Client: My target is a surface-adhesin protein E-like domain-containing protein from Nitrosomonadales. The site is mostly β-strands and neighbouring loops.

Target sequence: MKKLLVALFFIMFSSNTLAEWVLVQAGKESNEYIDSATIQSSGNLVKMWSLTNISKNIKNIKLGEKSFTIKAIHEYDCKEHKSRALFIAWYNDYMGTGRIVRSSETPNAKWRNIKLDIRKASWKIACGK

Starting binder: DDDDDDDDDSSSLLAFLDELLDVIPEEVEREASSGSSSSSPRAQREFIRRLRSLYRAARSRGGGPDLSRRLLAIIIKLQALSRAASEASQ

The two are predicted to dock like this:
Amino acid sequence: MKKLLVALFFIMFSSNTLAEWVLVQAGKESNEYIDSATIQSSGNLVKMWSLTNISKNIKNIKLGEKSFTIKAIHEYDCKEHKSRALFIAWYNDYMGTGRIVRSSETPNAKWRNIKLDIRKASWKIACGK
Amino acid sequence: DDDDDDDDDSSSLLAFLDELLDVIPEEVEREASSGSSSSSPRAQREFIRRLRSLYRAARSRGGGPDLSRRLLAIIIKLQALSRAASEASQ
């Protein structure tokens, strides 16, 4: 019967069309999300999209009328426990719904030891730990 | 050891931005060299405005003097590039 084939077809179709931002760390000033459907692995190296939504207010300082958002491709080294940013896009609205105001590509970025809690959490997800 | 890496929750954004500020100077330099940019003048003014607001937020905090210095340096560089482009068009 074709129920399994139909289910596989819907899964394939759905997996390519929707970003699924999962909160990995909430904070007073920003929230960090990842999209595990974007994981691409090659050996010990894993790429995954992240999104940082920056509050439009930090303490008494208004940053703008709308949230400021950063989408990034991070690459994780699952063996050496390091990360780097390969691409960053700055958006002028909540959760990347506005337009890009700046983007940066750094294909040769230096590797960094993982120190930030958000990078530690994201590394665990990317590397299946 | 791990406790020393757990700054107060109000600094997590600024520490994250510190991680990302290694990328922006390279991108700015590439833009200056190539003469090609994905940012319109309007988008660039908006980006600079947002960076200036982040700079004020970092400066007003007790724990962010290095970040505020780096943000200011990038803002100055971007404004200089914008000014040079405007003058070259005259």

Consultant: Every structure and binding effect discussed here is computed, not measured.

Client: Does D22M+E46K+S53A improve affinity for the target?

Consultant: No, predicted affinity drops sharply, and no reliable pose emerges. In the parent sequence, our best design so far, D22 and E46 form salt bridges with target R112 and R99, while S53 touches target L63. Removing those charge pairs may be costly.

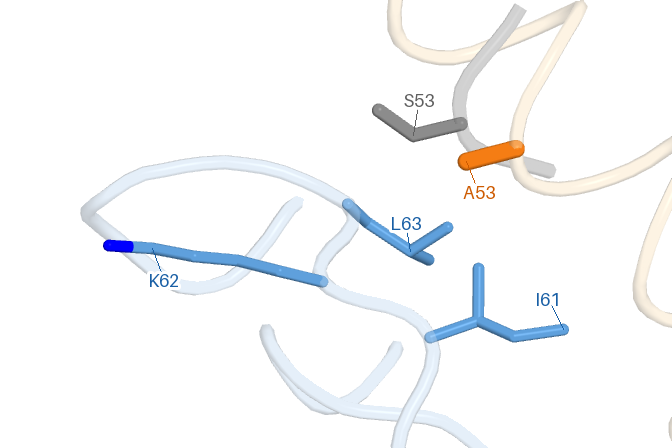
S53A near target I61, K62 and L63, with the old side chain gray, the new orange and the target blue. Each close-up shows one of several predicted models, with close polar atoms joined by dashes; the discussion ignores those that don't recur across predictions.

Client: Can the L17A+A43F variant out-bind the parent sequence?

Consultant: No, it is predicted to fall short. F43 keeps alanine's contact with target V101 and adds R99, but A17 gives up leucine's faint contact with target I54, I70 and W90. Either change could be responsible.

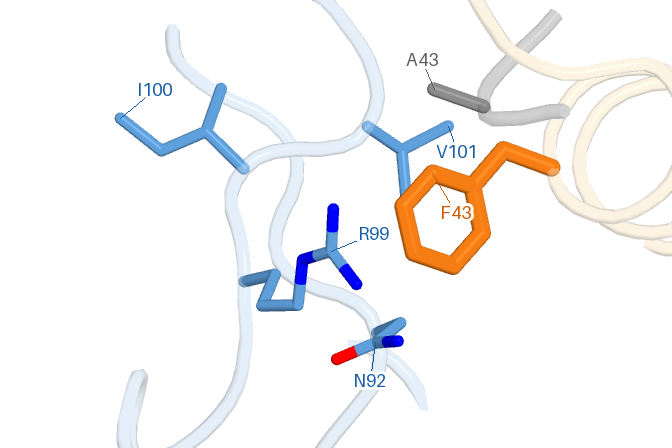
A43F beside target R99 and V101.

Client: After I24F+V28E, does the binder hold more or less avidly?

Consultant: Far less avidly, the prediction suggests, with no dependable pose. I24 normally rests against target W90, where a rigid ring may fit poorly. V28 only grazes target R102.

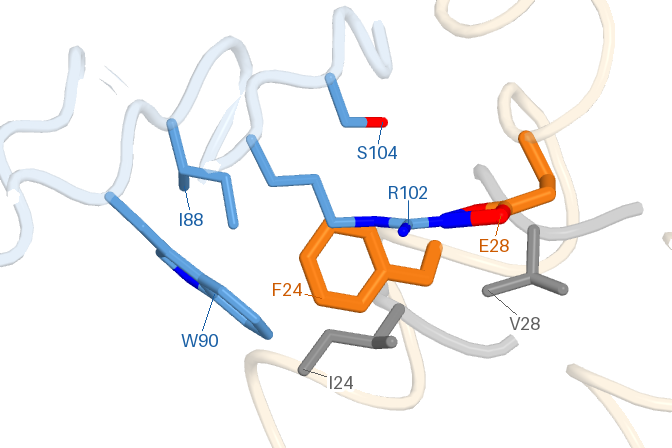
I24F+V28E near target I88, W90 and R102.

Client: Does E27P+A57K improve affinity?

Consultant: No, computed affinity plunges, leaving the placement uncertain. E27 pairs with target R102, and A57 sits against target I61. Proline may disrupt the first helix, and lysine may crowd a hydrophobic contact.

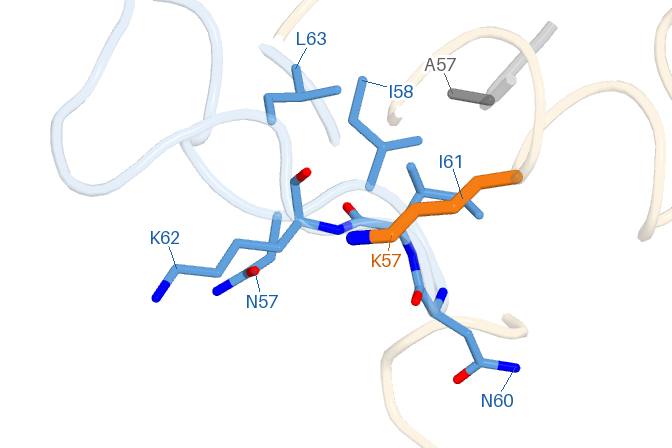
A57K near target I61, with the variant laid onto the earlier pose.

Client: Can A15P+L17F out-bind the parent sequence?

Consultant: No, it falls short in the prediction. Both positions gain firmer contact, P15 with target L116 and F17 with target I54 and W90. That does not explain the decline, though proline could strain the helix.

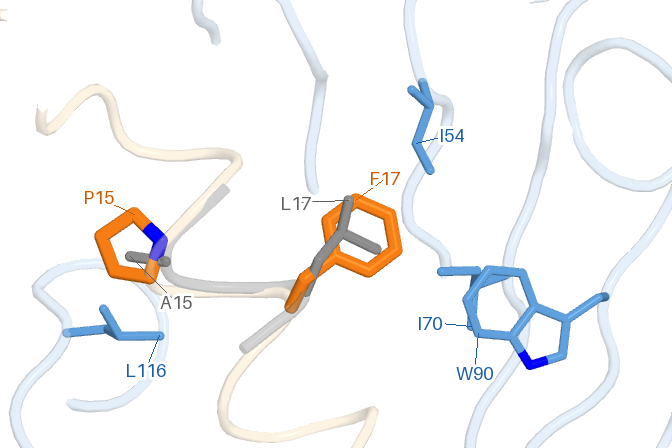
A15P+L17F among target I54, W90 and L116.

Client: Is binding more or less avid after F16L+V28Y+Q44L?

Consultant: Less avid, as modelled. L16 retains phenylalanine's partners, target T52 and I118, but may fill the space less well. Y28 and L44 merely brush target R102, and binder E46 loses its hydrogen bond to target N92.

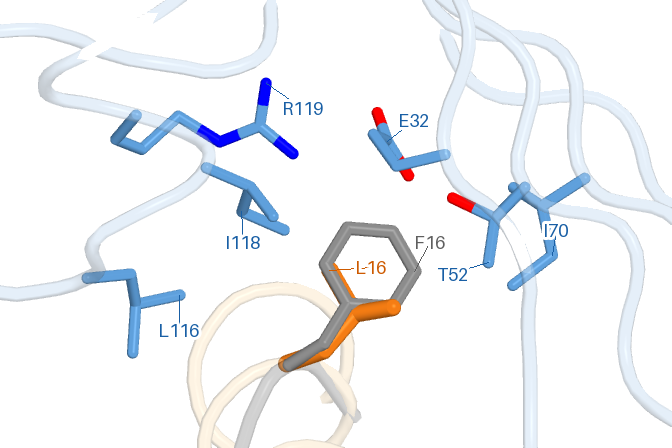
F16L beside target T52 and I118.

Client: Tell me whether I24P+A43D+R61Y improves affinity.

Consultant: No, expected affinity drops steeply, without a credible pose. The original residues meet target W90, V101 and E29, respectively. Proline in the helix and the loss of R61's salt bridge are both suspects.

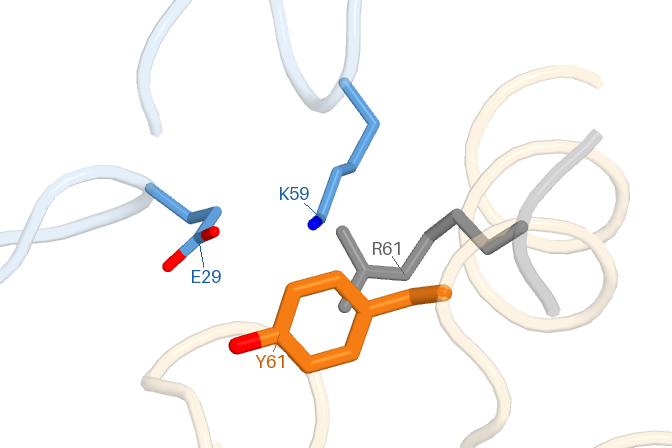
R61Y near target E29 and K59.

Client: Can V28K+E46I beat the parent sequence?

Consultant: No, it is predicted to fall far short, and its position is unresolved. Isoleucine cannot reproduce E46's hydrogen bond to target N92 or salt bridge to R99. K28 might also repel target R102.

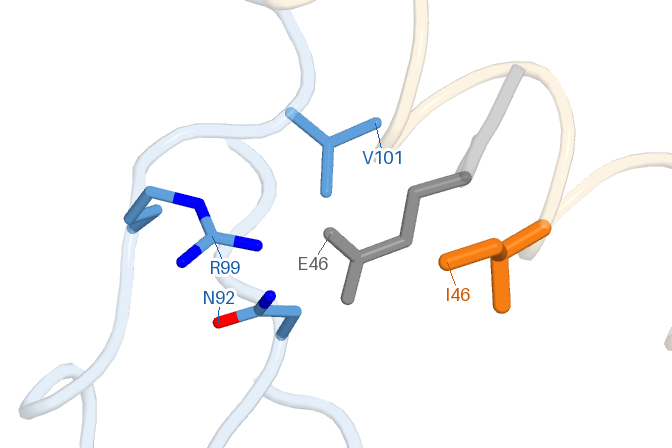
E46I near target N92, R99 and V101.

Client: With E27A+F47V, is binding more or less avid?

Consultant: Much less avid, by prediction, with no trustworthy pose. F47 lies against target F68, W90, V101 and R102, a patch valine probably cannot cover. Alanine also removes position 27's polar group.

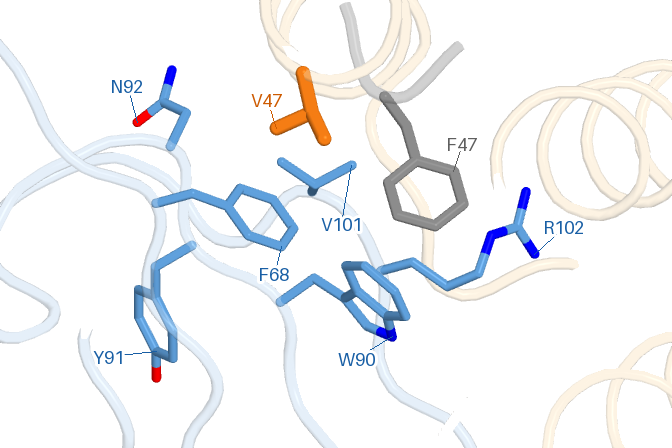
F47V among target F68, W90, V101 and R102.

Client: Does E27F+L54A raise affinity?

Consultant: No, modelled affinity falls heavily, and the docking is uncertain. Phenylalanine replaces an acid facing target R102 and S104, while alanine shortens the leucine that meets target L63 and F68. Both plausibly weaken the fit.

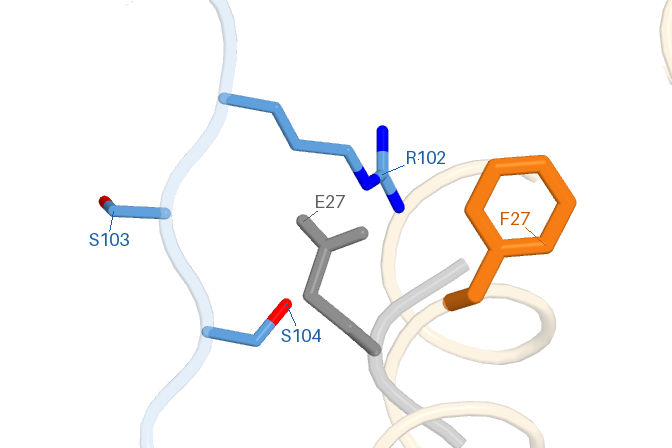
E27F near target R102 and S104.

Client: Can S12R+S39F out-bind the parent sequence?

Consultant: Yes, it is predicted to, and it becomes the parent sequence. Neither serine makes much contact. R12 now lies along target Q25 and hydrogen-bonds to the backbone of A26, while F39, in a binder loop, covers target V101 and R102. The larger side chains appear to extend the interface.

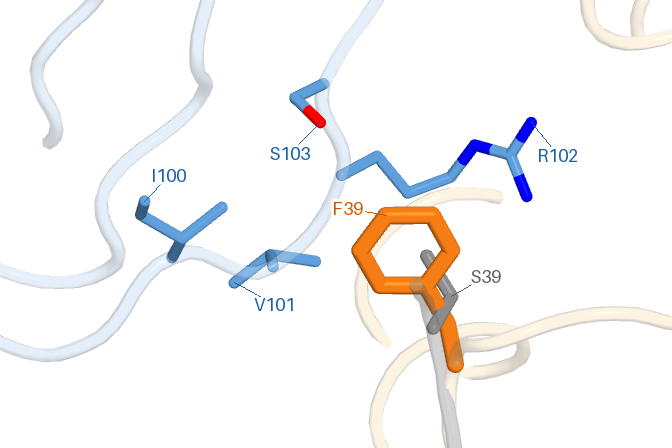
S39F beside target V101 and R102.

Client: After E26A+L54A, does it bind more or less avidly?

Consultant: Far less avidly, the model suggests. A26 scarcely reaches glutamate's partner, target T106. A54 loses target F68 and W90 and only skims L63. Both variants containing L54A fare badly, hinting that hydrophobic bulk matters here, though neither isolates it.

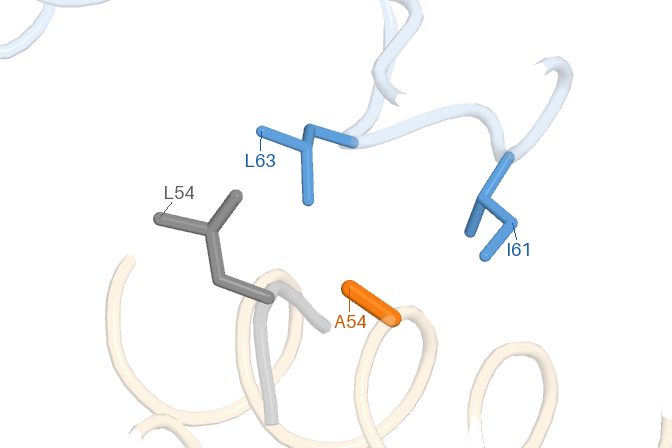
L54A near target I61 and L63, with the old binder laid onto the new pose.

Client: Does L13F+E27Q+R50Q improve affinity?

Consultant: Yes, predicted affinity improves, and all three carry forward. F13 keeps target I58 and adds E29, while Q27 stays against target S104. Q50 retains arginine's contacts with target F68 and W90 and adds a hydrogen bond to the backbone of Y91. That bond may help, and position 27 evidently need not be acidic.

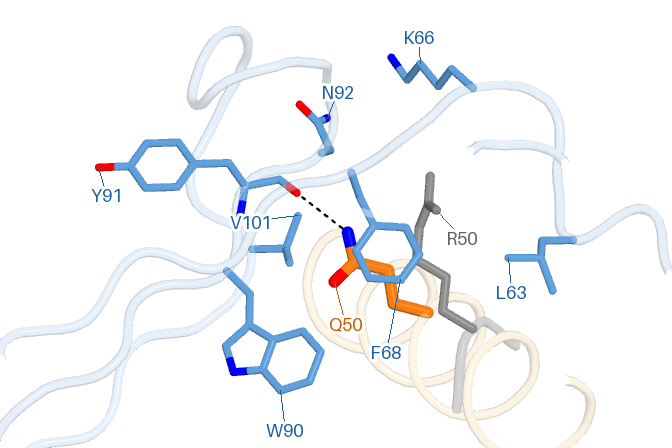
R50Q among target F68, W90 and Y91.

Client: Can D18S+Q50P outdo the parent sequence?

Consultant: No, its computed binding falls short. S18 loses aspartate's salt bridge and backbone hydrogen bond with target R112. P50 keeps target W90 but loses F68 and the Y91 bond, and may bend the second helix.

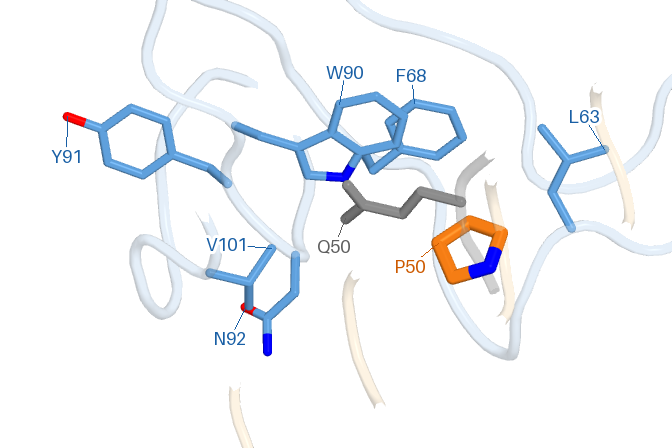
Q50P near target F68, W90 and Y91.

Client: Is binding more or less avid after D18N+S89A?

Consultant: More avid, according to the prediction, so this becomes the parent sequence. N18 keeps the backbone hydrogen bond with target R112 but drops the salt bridge, and position 89 has no steady target contact either way. Binder Q27 gains contact with target R102, but the contacts offer no clear explanation.

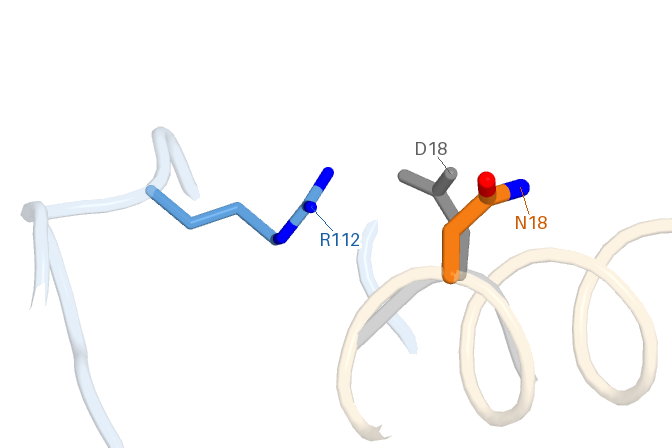
D18N beside target R112.

Client: Does E19Q+D22E+F47L improve affinity?

Consultant: No, expected affinity drops sharply, with no convincing pose. Glutamine cannot keep E19's salt bridge to target R119, E22 lengthens the acid paired with target R112, and leucine removes the ring against target W90 and R102. Any of these could contribute.

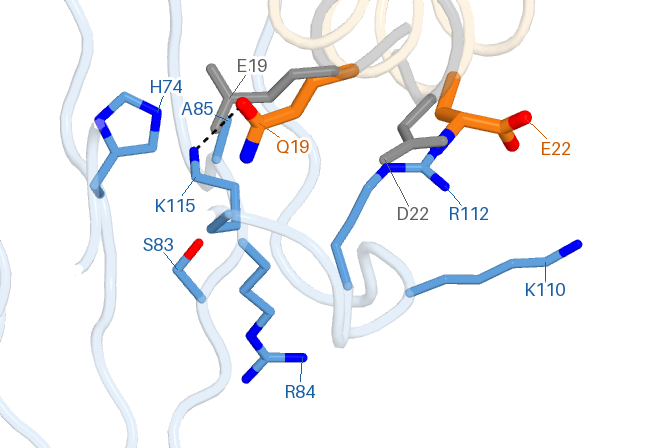
E19Q+D22E near target H74 and R112.

Client: Can A43D+S60R+R61K out-bind the parent sequence?

Consultant: No, it is a predicted tie, so the parent sequence stays. D43 keeps target V101 and adds a salt bridge to R99. R60 newly pairs with target E29, and K61 preserves arginine's pairing there. Exposed salt bridges often add little, since water competes for the charges.

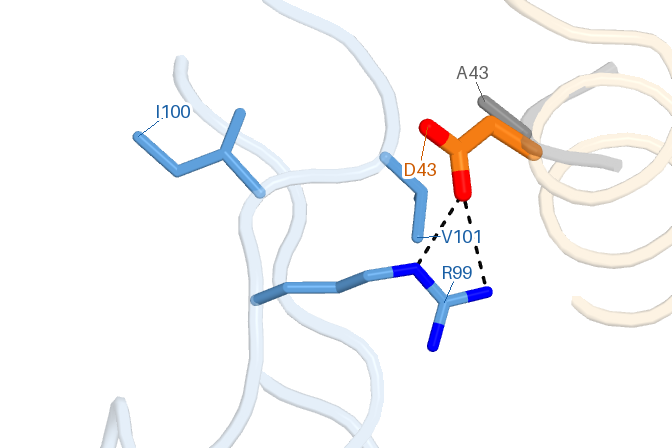
A43D beside target R99 and V101.

Client: After L20I+F39S+E46K, is binding more or less avid?

Consultant: Less avid, as computed. I20 keeps target W90 but loses I70, and S39 gives up the ring's firm contact with target R102 and S103. K46 loses target N92 and brings positive charge near R99, probably an unfavorable pairing.

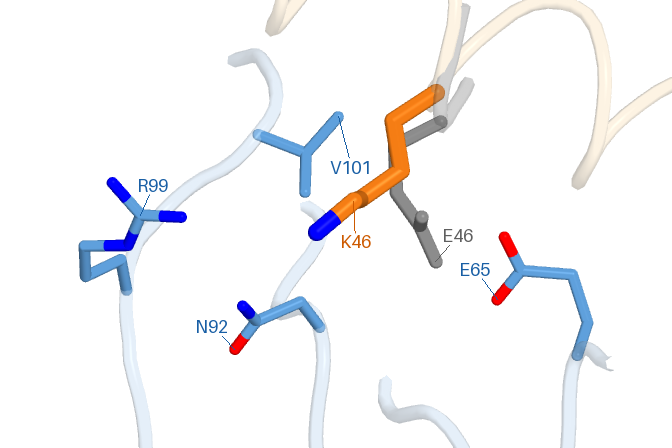
E46K near target N92, R99 and V101.

Client: Which design comes out best?

Consultant: The one carrying S12R+L13F+D18N+E27Q+S39F+R50Q+S89A. It is predicted to bind far better than the start, with a confidently modelled interface.

Final sequence: DDDDDDDDDSSRFLAFLNELLDVIPEQVEREASSGSSSFSPRAQREFIRQLRSLYRAARSRGGGPDLSRRLLAIIIKLQALSRAASEAAQ

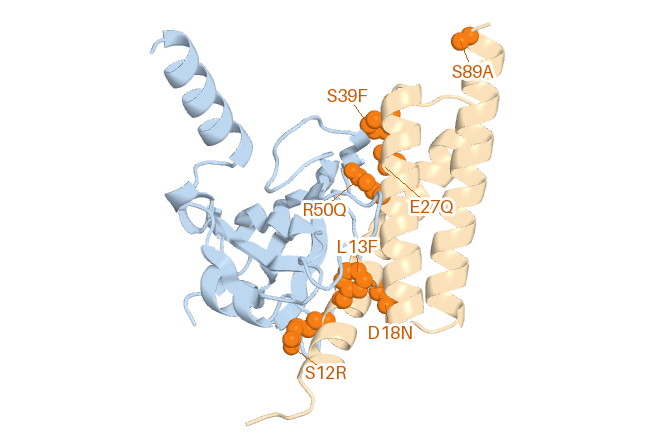
The final complex, with the target pale blue, the binder pale orange and side chains that differ from the start as orange spheres.

Client: What does this target want from a binder?

Consultant: The predictions favor a hydrophobic center, with binder L20, I24, F47, L51 and L54 around target W90, and F16 against target T52, I70 and I118. At the edges, they favor large side chains: R12 by target Q25, and F39 over target R102.

They also favor polar partners around that center. Binder E19, D22 and E31 pair with target R119, R112 and R102, while Q27 hydrogen-bonds to target R102 and S104, and Q50 to the backbone of target Y91.

They disfavor prolines in the helices, smaller side chains at binder positions 16, 47 and 54, and replacing E46 with lysine or isoleucine near target R99. Extra salt bridges alone promise little. Since every variant combines changes, each of these preferences remains an inference.